Biochemist: The target is a DUF3293 domain-containing protein from Acetobacteraceae, possibly just one domain of it. Its sequence is: MPSAMDRGYRISRYAAGPVAARIGEPSPSADAWMAEHRAASLILITAWNPMSRPMPRRWNEEAHRRLLRALKGRPVAEGWSGNGPWQEWTIATPGGVRLGRRLCRIFRQRAFVLLRRNRRTLLVYS

The starting nanobody is: QVQLVESGGGLVQAGGSLRLSCAASGSILSDNNVGWYRQAPGKQRELVAAILITGRTNYADSVKGRFTLSRDNAKNTVYLQMNSLKPEDTAVYYCNVFNRGNYWGQGTQVTVSS

Structure prediction before any mutation:
């Protein structure tokens, strides 16, 4: 049986700009965004609430700014992802597992979302 | 069936103000995050501001202090008050709700002349 944390990720809605996705489903909007940027894959990730630990708003906002600086020069879309009252500022950027795991290590995130063209949305644990 | 209708755009001089509205054909604005995005020609659609299901508001750094979100649940409407407008704010503005589906309005044009 999946853990409560794993289930939380899987029922969440992930959104960043035009990109909208749910784990286990294809995402036509992500496919279109990847095509626009000539990318084979994209990731969605947050810098908010490291290790799923709620942090103060100002701390989370600064963490998001650090994430944007780390991605300076890359295409980035922004939005909000989560379930119910748990909502996190989220970015999408072209990239694969290597980038996703690196950002999770830097920002102490348990997982990121991976999309590849015409494939189901994956949750990847770091 | 969800319909989102943006209004309130127009032409304004730099330094001026506009108030955008996003009206919904139901109560989905009170039960979901509502985002405002904008897109200038040749550019990617970018997040401007969001009002979350909890009532908290969040703003892109480029508009913080100038733009204010509010929600009127009785009217099923979210407002974006835009003050101290700059030519760089010129874009089509869209509201967005993502729940069962990903819903966008058709957009309202904002043009800020220098």
């Amino acid at each position: 049986m999946p853990s409560a944390m794993d289930r939380g990720y899987r029922i969440s809605r992930y959104a960043a700009g035009p990109v909208a996705a749910r784990i286990g489903e294809p995402s036509p909007s992500a496919d279109a965004w990847m095509a626009e940027h000539r990318a084979a894959s994209l990731i969605l990730i947050t810098a908010w609430n490291p290790m799923s630990r709620p942090m103060p708003r100002r701390w989370n906002e600064e963490a998001h700014r650090r994430l944007l600086r780390a991605l300076k020069g890359r295409p980035v879309a922004e939005g909000w992802s989560g379930n119910g009252p748990w909502q996190e500022w989220t970015i999408a950027t072209p990239g694969g597992v290597r980038l996703g795991r690196r950002l999770c290590r830097i920002f102490r995130q348990r997982a990121f979302v991976l999309l590849r063209r015409n494939r189901r949305t994956l949750l990847v644990y770091s | 069936q969800v319909q989102l209708v943006e209004s309130g755009g127009g032409l304004v001089q730099a330094g001026g103000s506009l108030r955008l509205s996003c009206a919904a054909s139901g109560s989905i604005l009170s039960d979901n995050n509502v985002g405002w995005y904008r897109q200038a020609p040749g550019k990617q659609r970018e997040l401007v501001a969001a009002i979350l299901i909890t009532g908290r508001t969040n703003y892109a750094d480029s508009v913080k202090g100038r733009f204010t979100l509010s929600r009127d649940n009785a009217k099923n409407t979210v407002y974006l008050q835009m003050n101290s407008l700059k030519p760089e704010d010129t874009a089509v503005y869209y509201c967005n709700v993502f729940n069962r589906g990903n819903y966008w309005g058709q957009g309202t044009q904002v043009t800020v002349s220098s």

Where does it sit?

Structural biologist: Across a set of strands and their neighbouring loops and helices. All structures and binding effects here come from computation, not experiment. Numbering runs sequentially along each chain, not by an antibody scheme.

Biochemist: The first mutant changes the nanobody's leucine 52 to tyrosine and arginine 56 to isoleucine in CDR2, and phenylalanine 98 to tyrosine in CDR3. How does it fare?

Structural biologist: It is a far poorer predicted binder than the start. Originally, Leu52 rests on target Trp80, Arg56 grazes target Arg57, and Phe98 lies against target Arg13, Tyr14, Ala15 and Ala20. The larger tyrosines may not fit, but no reliable pose emerges to show that.

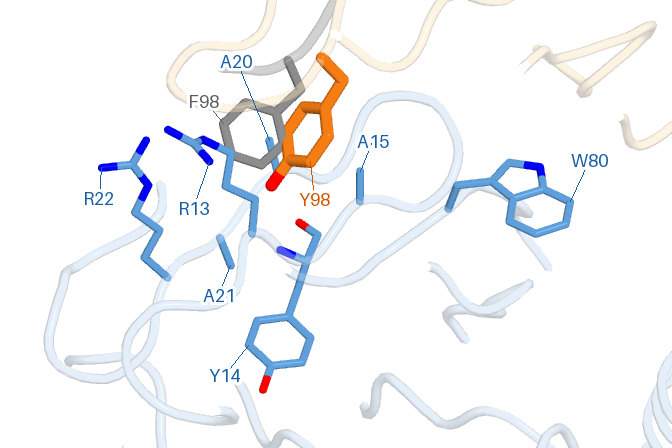
Phenylalanine 98 to tyrosine, overlaid on the earlier pose near target Arg13 and Ala20, with the old side chain gray, the new orange and target residues blue. Dashes in these pictures mark polar contacts in a single prediction; some don't hold up in repeat predictions, and the text doesn't count them.

Biochemist: What about arginine 56 to leucine with phenylalanine 98 to aspartate?

Structural biologist: That is a far poorer predicted binder too, with no dependable pose. Aspartate puts a charge where a ring covers the target's alanines, which is plausibly costly, though the swaps aren't separated.

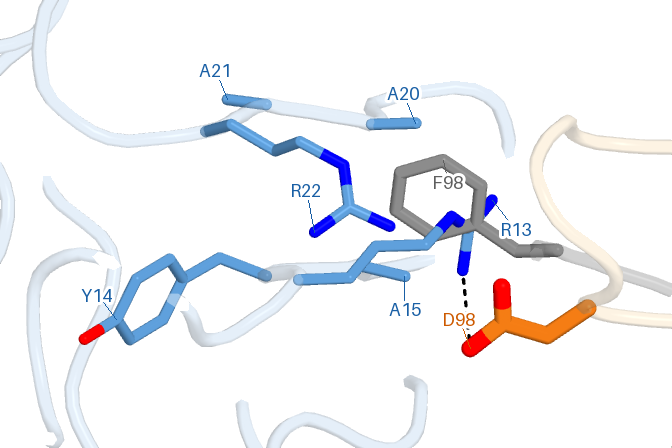
Phenylalanine 98 to aspartate, with target Arg13, Tyr14, Ala15 and Ala20.

Biochemist: And asparagine 58 to histidine, in CDR2?

Structural biologist: This gives a far better predicted binder and becomes the current lead. Asn58 touches only target Trp80. His58 packs against target Trp48, Arg57, Trp80 and Trp89 and hydrogen-bonds to Glu61. A flat ring with polar nitrogens seems to suit a tryptophan cluster with an acidic edge.

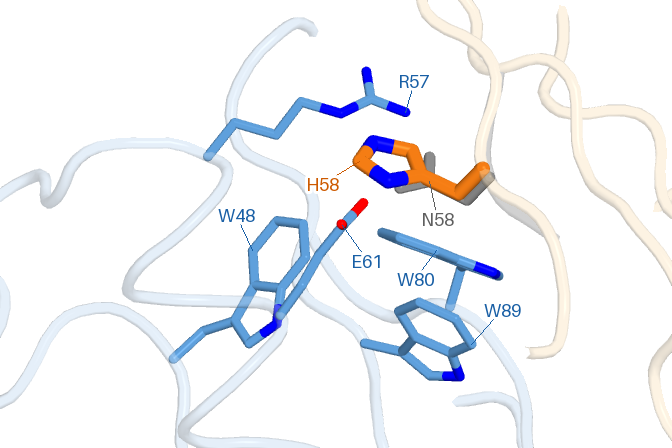
Asparagine 58 to histidine, with target Trp48, Arg57, Glu61, Trp80 and Trp89.

Biochemist: Next come arginine 56 to asparagine and, in CDR3, arginine 100 to lysine and asparagine 102 to tyrosine.

Structural biologist: The mutant is a better predicted binder, so all three carry forward. Asn102 meets only target Ala20, whereas Tyr102 also covers Ala15 and hydrogen-bonds to the Gly17 backbone. Lys100 makes a backbone hydrogen bond to target Arg13, which Arg100 only skims, and position 56 stays peripheral. The tyrosine's reach may help, but the credit is shared.

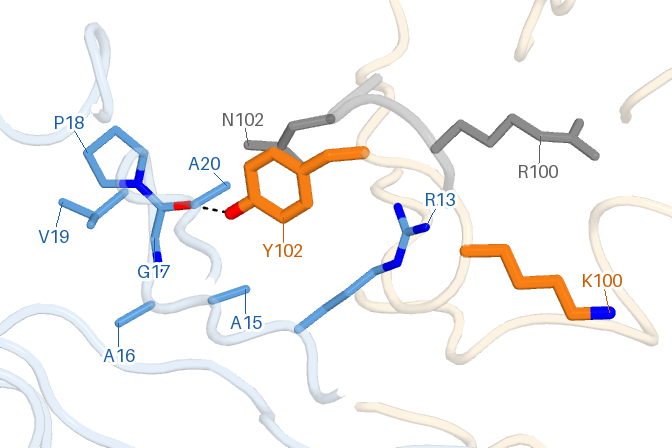
Asparagine 102 to tyrosine and arginine 100 to lysine, with target Arg13, Ala15, Gly17 and Ala20.

Biochemist: What does threonine 57 to lysine do in CDR2?

Structural biologist: It is about as good a predicted binder, and the current lead stays. Either residue bonds to target Arg57 through its backbone, which probably explains why the side chain matters little.

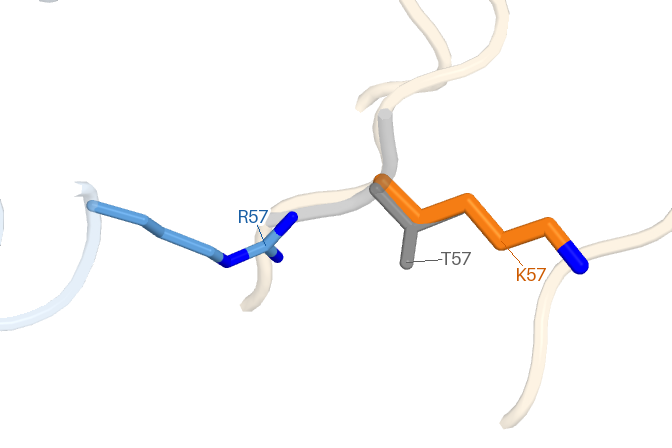
Threonine 57 to lysine, with target Arg57.

Biochemist: How about asparagine 33 to valine in CDR1, with asparagine 99 to aspartate in CDR3?

Structural biologist: Together they make a better predicted binder, now the current lead. Val33 gives up a hydrogen bond to target Gln87 but keeps touching it and adds nonpolar contact with Trp80. Position 99 trades bonds to target Arg13 and Gln87 for a backbone bond to Arg22, while the nanobody's Asn32 and Phe98 pick up bonds to Arg13. An acid may suit those arginines, though neither swap is tested alone.

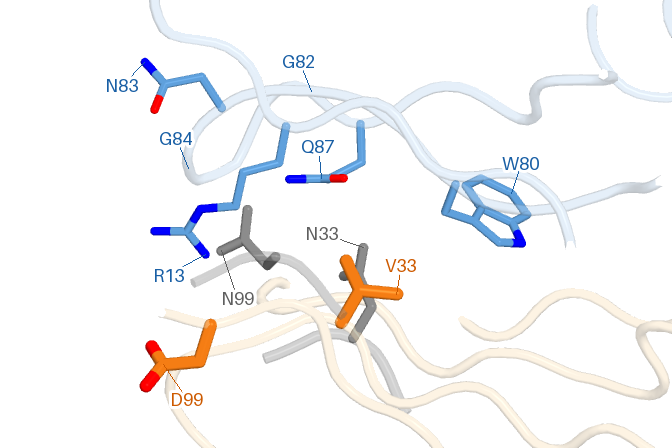
Asparagine 33 to valine and asparagine 99 to aspartate, with target Arg13, Trp80 and Gln87.

Biochemist: Now take leucine 52 to histidine, asparagine 56 to aspartate and tyrosine 102 to glutamine.

Structural biologist: The result is a poorer predicted binder than the current lead. His52 keeps leucine's contacts with target Trp80 and Gln87, and Asp56 has no lasting partner. Gln102 keeps the bond to target Gly17 but uncovers Ala15 and Pro18. The nanobody's His58 also loses target Glu61 and Trp89. These losses apparently outweigh a new salt bridge from Asp99 to target Arg13.

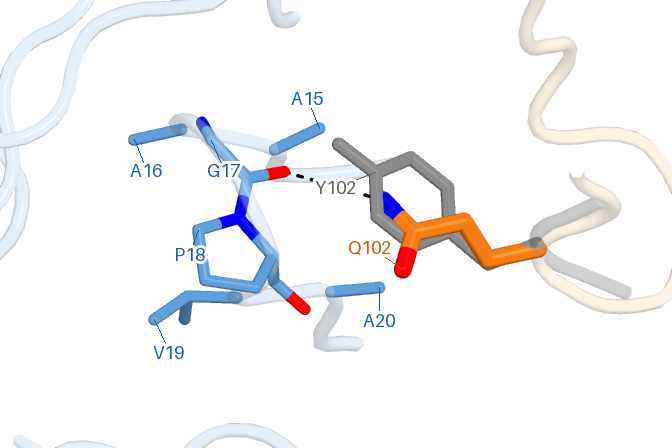
Tyrosine 102 to glutamine, with target Ala15, Gly17, Pro18 and Ala20.

Biochemist: And leucine 52 to arginine with isoleucine 53 to leucine, both in CDR2?

Structural biologist: A far poorer predicted binder, with no trustworthy pose. In the current lead, Leu52 lies on target Trp80 and Gln87, and Ile53 on Gly84. A long, charged arginine may fit badly there, but that is conjecture.

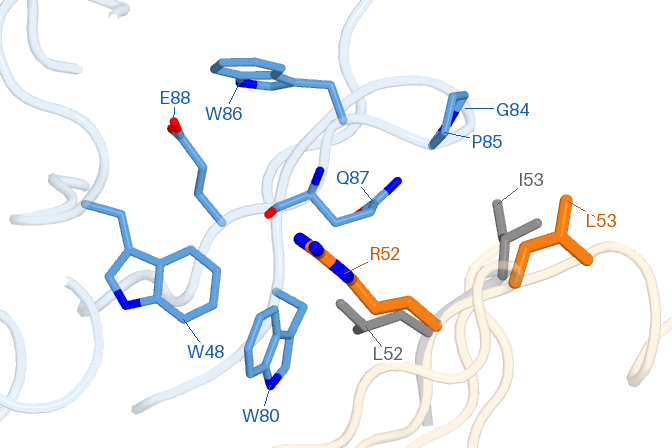
Leucine 52 to arginine and isoleucine 53 to leucine, overlaid on the earlier pose near target Trp80, Gly84 and Gln87.

Biochemist: What follows from histidine 58 to isoleucine with tyrosine 102 to asparagine?

Structural biologist: They yield a far poorer predicted binder. Ile58 retains target Trp48 and Trp89 but loses Arg57, Glu61 and Trp80, and Asn102 touches only target Ala20. The nanobody's Ala50 and Leu52 also leave Trp80. Removing both rings seems to loosen separate parts of the interface.

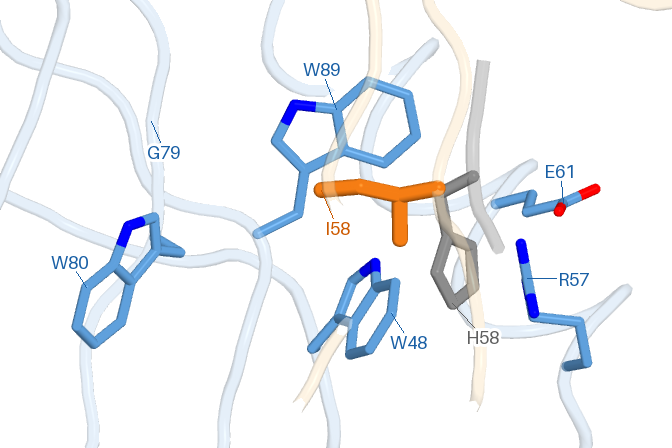
Histidine 58 to isoleucine, with target Trp48, Glu61, Trp80 and Trp89.

Biochemist: Then histidine 58 to phenylalanine, phenylalanine 98 to leucine and lysine 100 to asparagine?

Structural biologist: This mutant is a far poorer predicted binder. Phe58 keeps histidine's packing but cannot hydrogen-bond to target Glu61. Leu98 holds only target Arg13 and Ala15, and positions 99 and 100 lose their backbone bonds to target Arg22. With CDR3 disturbed too, the missing bond at 58 can't take all the blame.

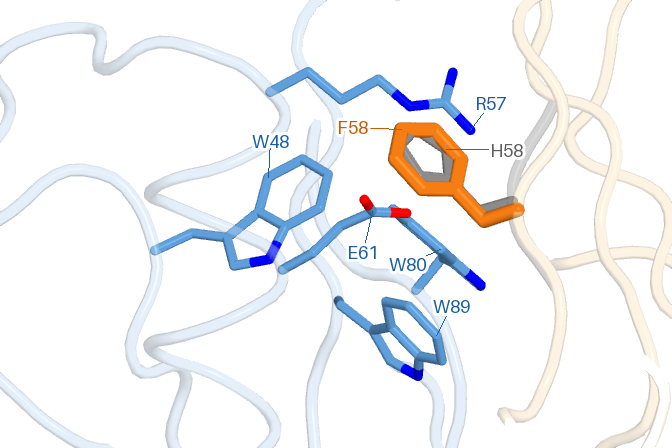
Histidine 58 to phenylalanine, with target Trp48, Glu61, Trp80 and Trp89.

Biochemist: What about histidine 58 to asparagine and aspartate 99 to asparagine?

Structural biologist: Restoring those starting residues leaves a poorer predicted binder. Asn58 touches target Trp80 and Trp89 but misses Trp48, Arg57 and Glu61, consistent with histidine's earlier gain. Asn99 bonds to target Arg13 and Gly84 instead of Arg22.

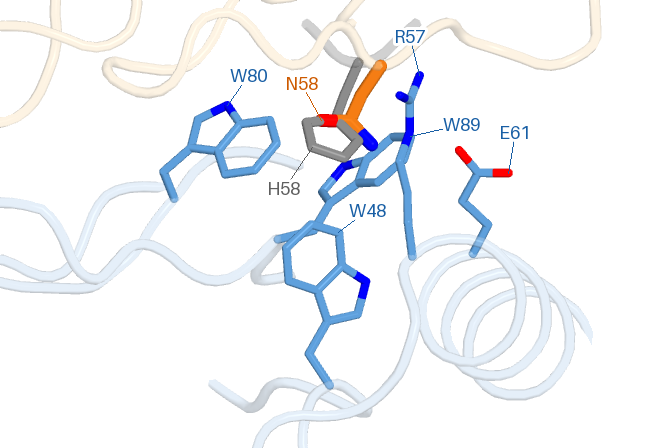
Histidine 58 to asparagine, with target Trp48, Arg57, Glu61, Trp80 and Trp89.

Biochemist: Within CDR3, consider phenylalanine 98 to valine, aspartate 99 to valine and tyrosine 102 to phenylalanine.

Structural biologist: That makes a far poorer predicted binder, and no convincing pose forms. The swaps remove a ring, a charge beside the target's arginines, and a hydroxyl that may supply the bond to target Gly17. I can't tell which matters most.

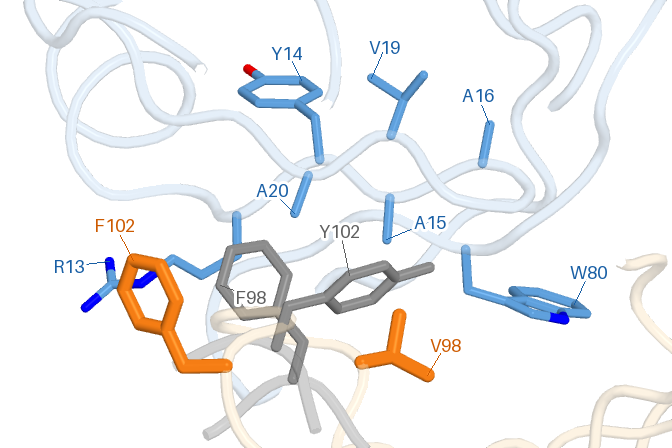
Tyrosine 102 to phenylalanine and phenylalanine 98 to valine, with target Arg13, Tyr14, Ala15 and Ala20.

Biochemist: And phenylalanine 98 to leucine with tyrosine 102 to serine?

Structural biologist: Here we get a far poorer predicted binder. Leu98 leaves the target's Arg13 to Arg22 stretch for Trp80, and Ser102 makes only a main-chain hydrogen bond with target Pro18. Smaller side chains seem unable to cover this surface.

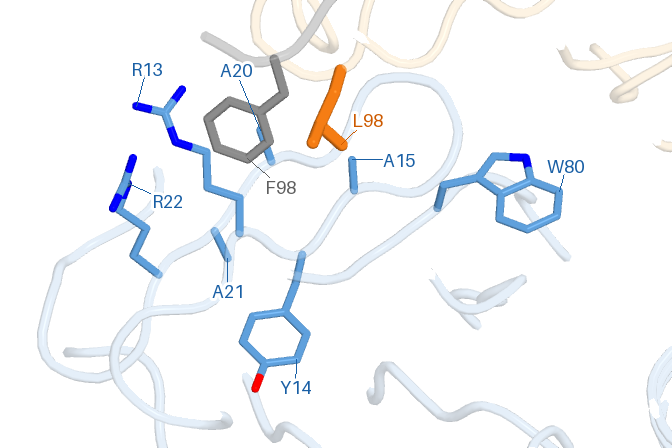
Phenylalanine 98 to leucine, with target Arg13, Ala15, Ala20 and Trp80.

Biochemist: In CDR2, how do leucine 52 to tyrosine and tyrosine 59 to lysine fare?

Structural biologist: The pair is a far poorer predicted binder, lacking a credible pose. Tyr59 only brushes target Trp89 in the current lead, so I suspect crowding at 52. Both mutants with Tyr52 lose the pose, though each carries other swaps.

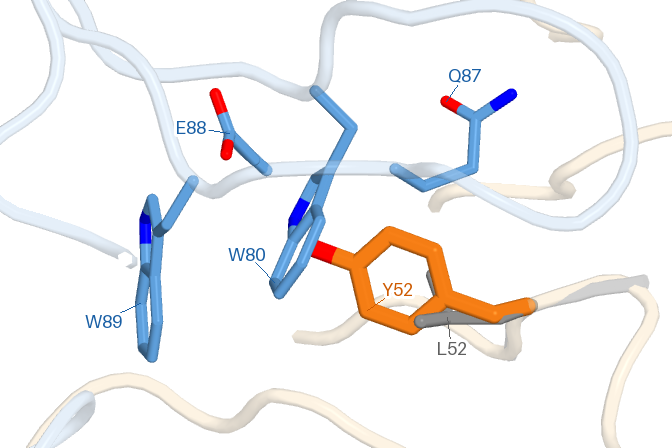
Leucine 52 to tyrosine, overlaid on the earlier pose near target Trp80, Gln87 and Trp89.

Biochemist: What of leucine 52 to isoleucine with tyrosine 102 to glutamine?

Structural biologist: It is a poorer predicted binder. Ile52 preserves the contacts with target Trp80 and Gln87. Gln102 again bonds to target Gly17 while losing Ala15 and Pro18, suggesting the bond cannot replace the ring. The nanobody's Phe98 and Lys100 also let go of target Arg22.

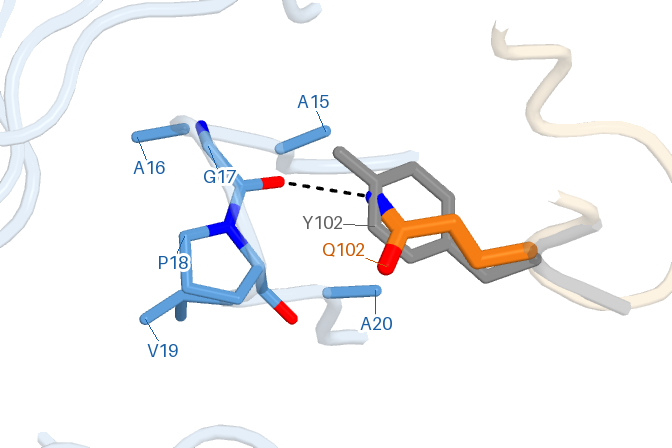
Tyrosine 102 to glutamine, with target Ala15, Gly17, Pro18 and Ala20.

Biochemist: And tyrosine 59 to leucine with phenylalanine 98 to alanine?

Structural biologist: That mutant is a far poorer predicted binder. Position 59 still only grazes target Trp89. Ala98 keeps the backbone bond to target Arg13 but sheds all the ring's packing, the likelier cause.

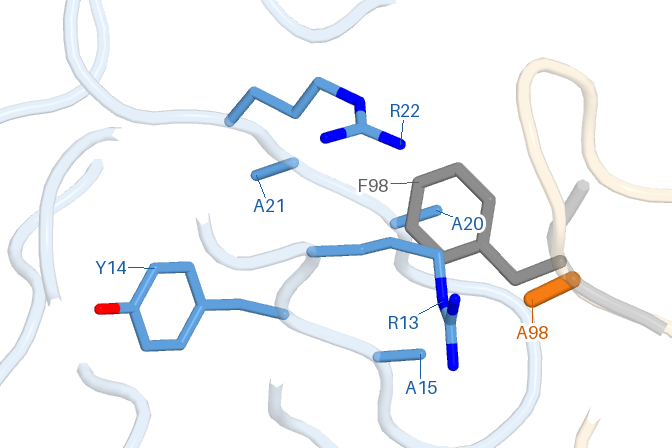
Phenylalanine 98 to alanine, with target Arg13, Tyr14, Ala15, Ala20 and Arg22.

Biochemist: Which design comes out best?

Structural biologist: The current lead, carrying Val33, Asn56, His58, Asp99, Lys100 and Tyr102. It is a far better predicted binder than the start, with a confidently modelled interface: QVQLVESGGGLVQAGGSLRLSCAASGSILSDNVVGWYRQAPGKQRELVAAILITGNTHYADSVKGRFTLSRDNAKNTVYLQMNSLKPEDTAVYYCNVFDKGYYWGQGTQVTVSS

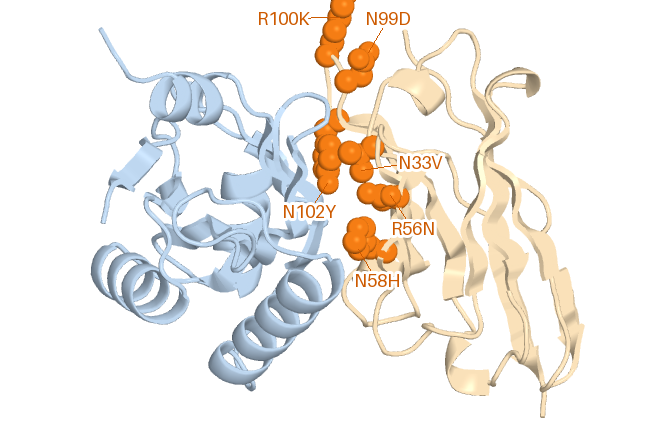
The final complex, with the target pale blue, the nanobody pale orange and side chains that differ from the start as orange spheres.

Biochemist: So what does this target want?

Structural biologist: The predictions favor histidine at nanobody position 58, packed among the target's tryptophans and bonded to its Glu61. That is the only gain traced to a single swap. They also favor aromatic rings over the target's Arg13 to Arg22 stretch: Phe98 for broad packing, and Tyr102 for packing plus a bond to Gly17. Modest nonpolar side chains, Val33 and Leu52, suit target Trp80, while Asp99 and Lys100 hold target Arg22 through their backbones. Position 57 tolerates lysine. On the evidence of combined swaps, the predictions argue against tyrosine or arginine at 52 and against replacing His58, Phe98 or Tyr102, especially with anything lacking a ring.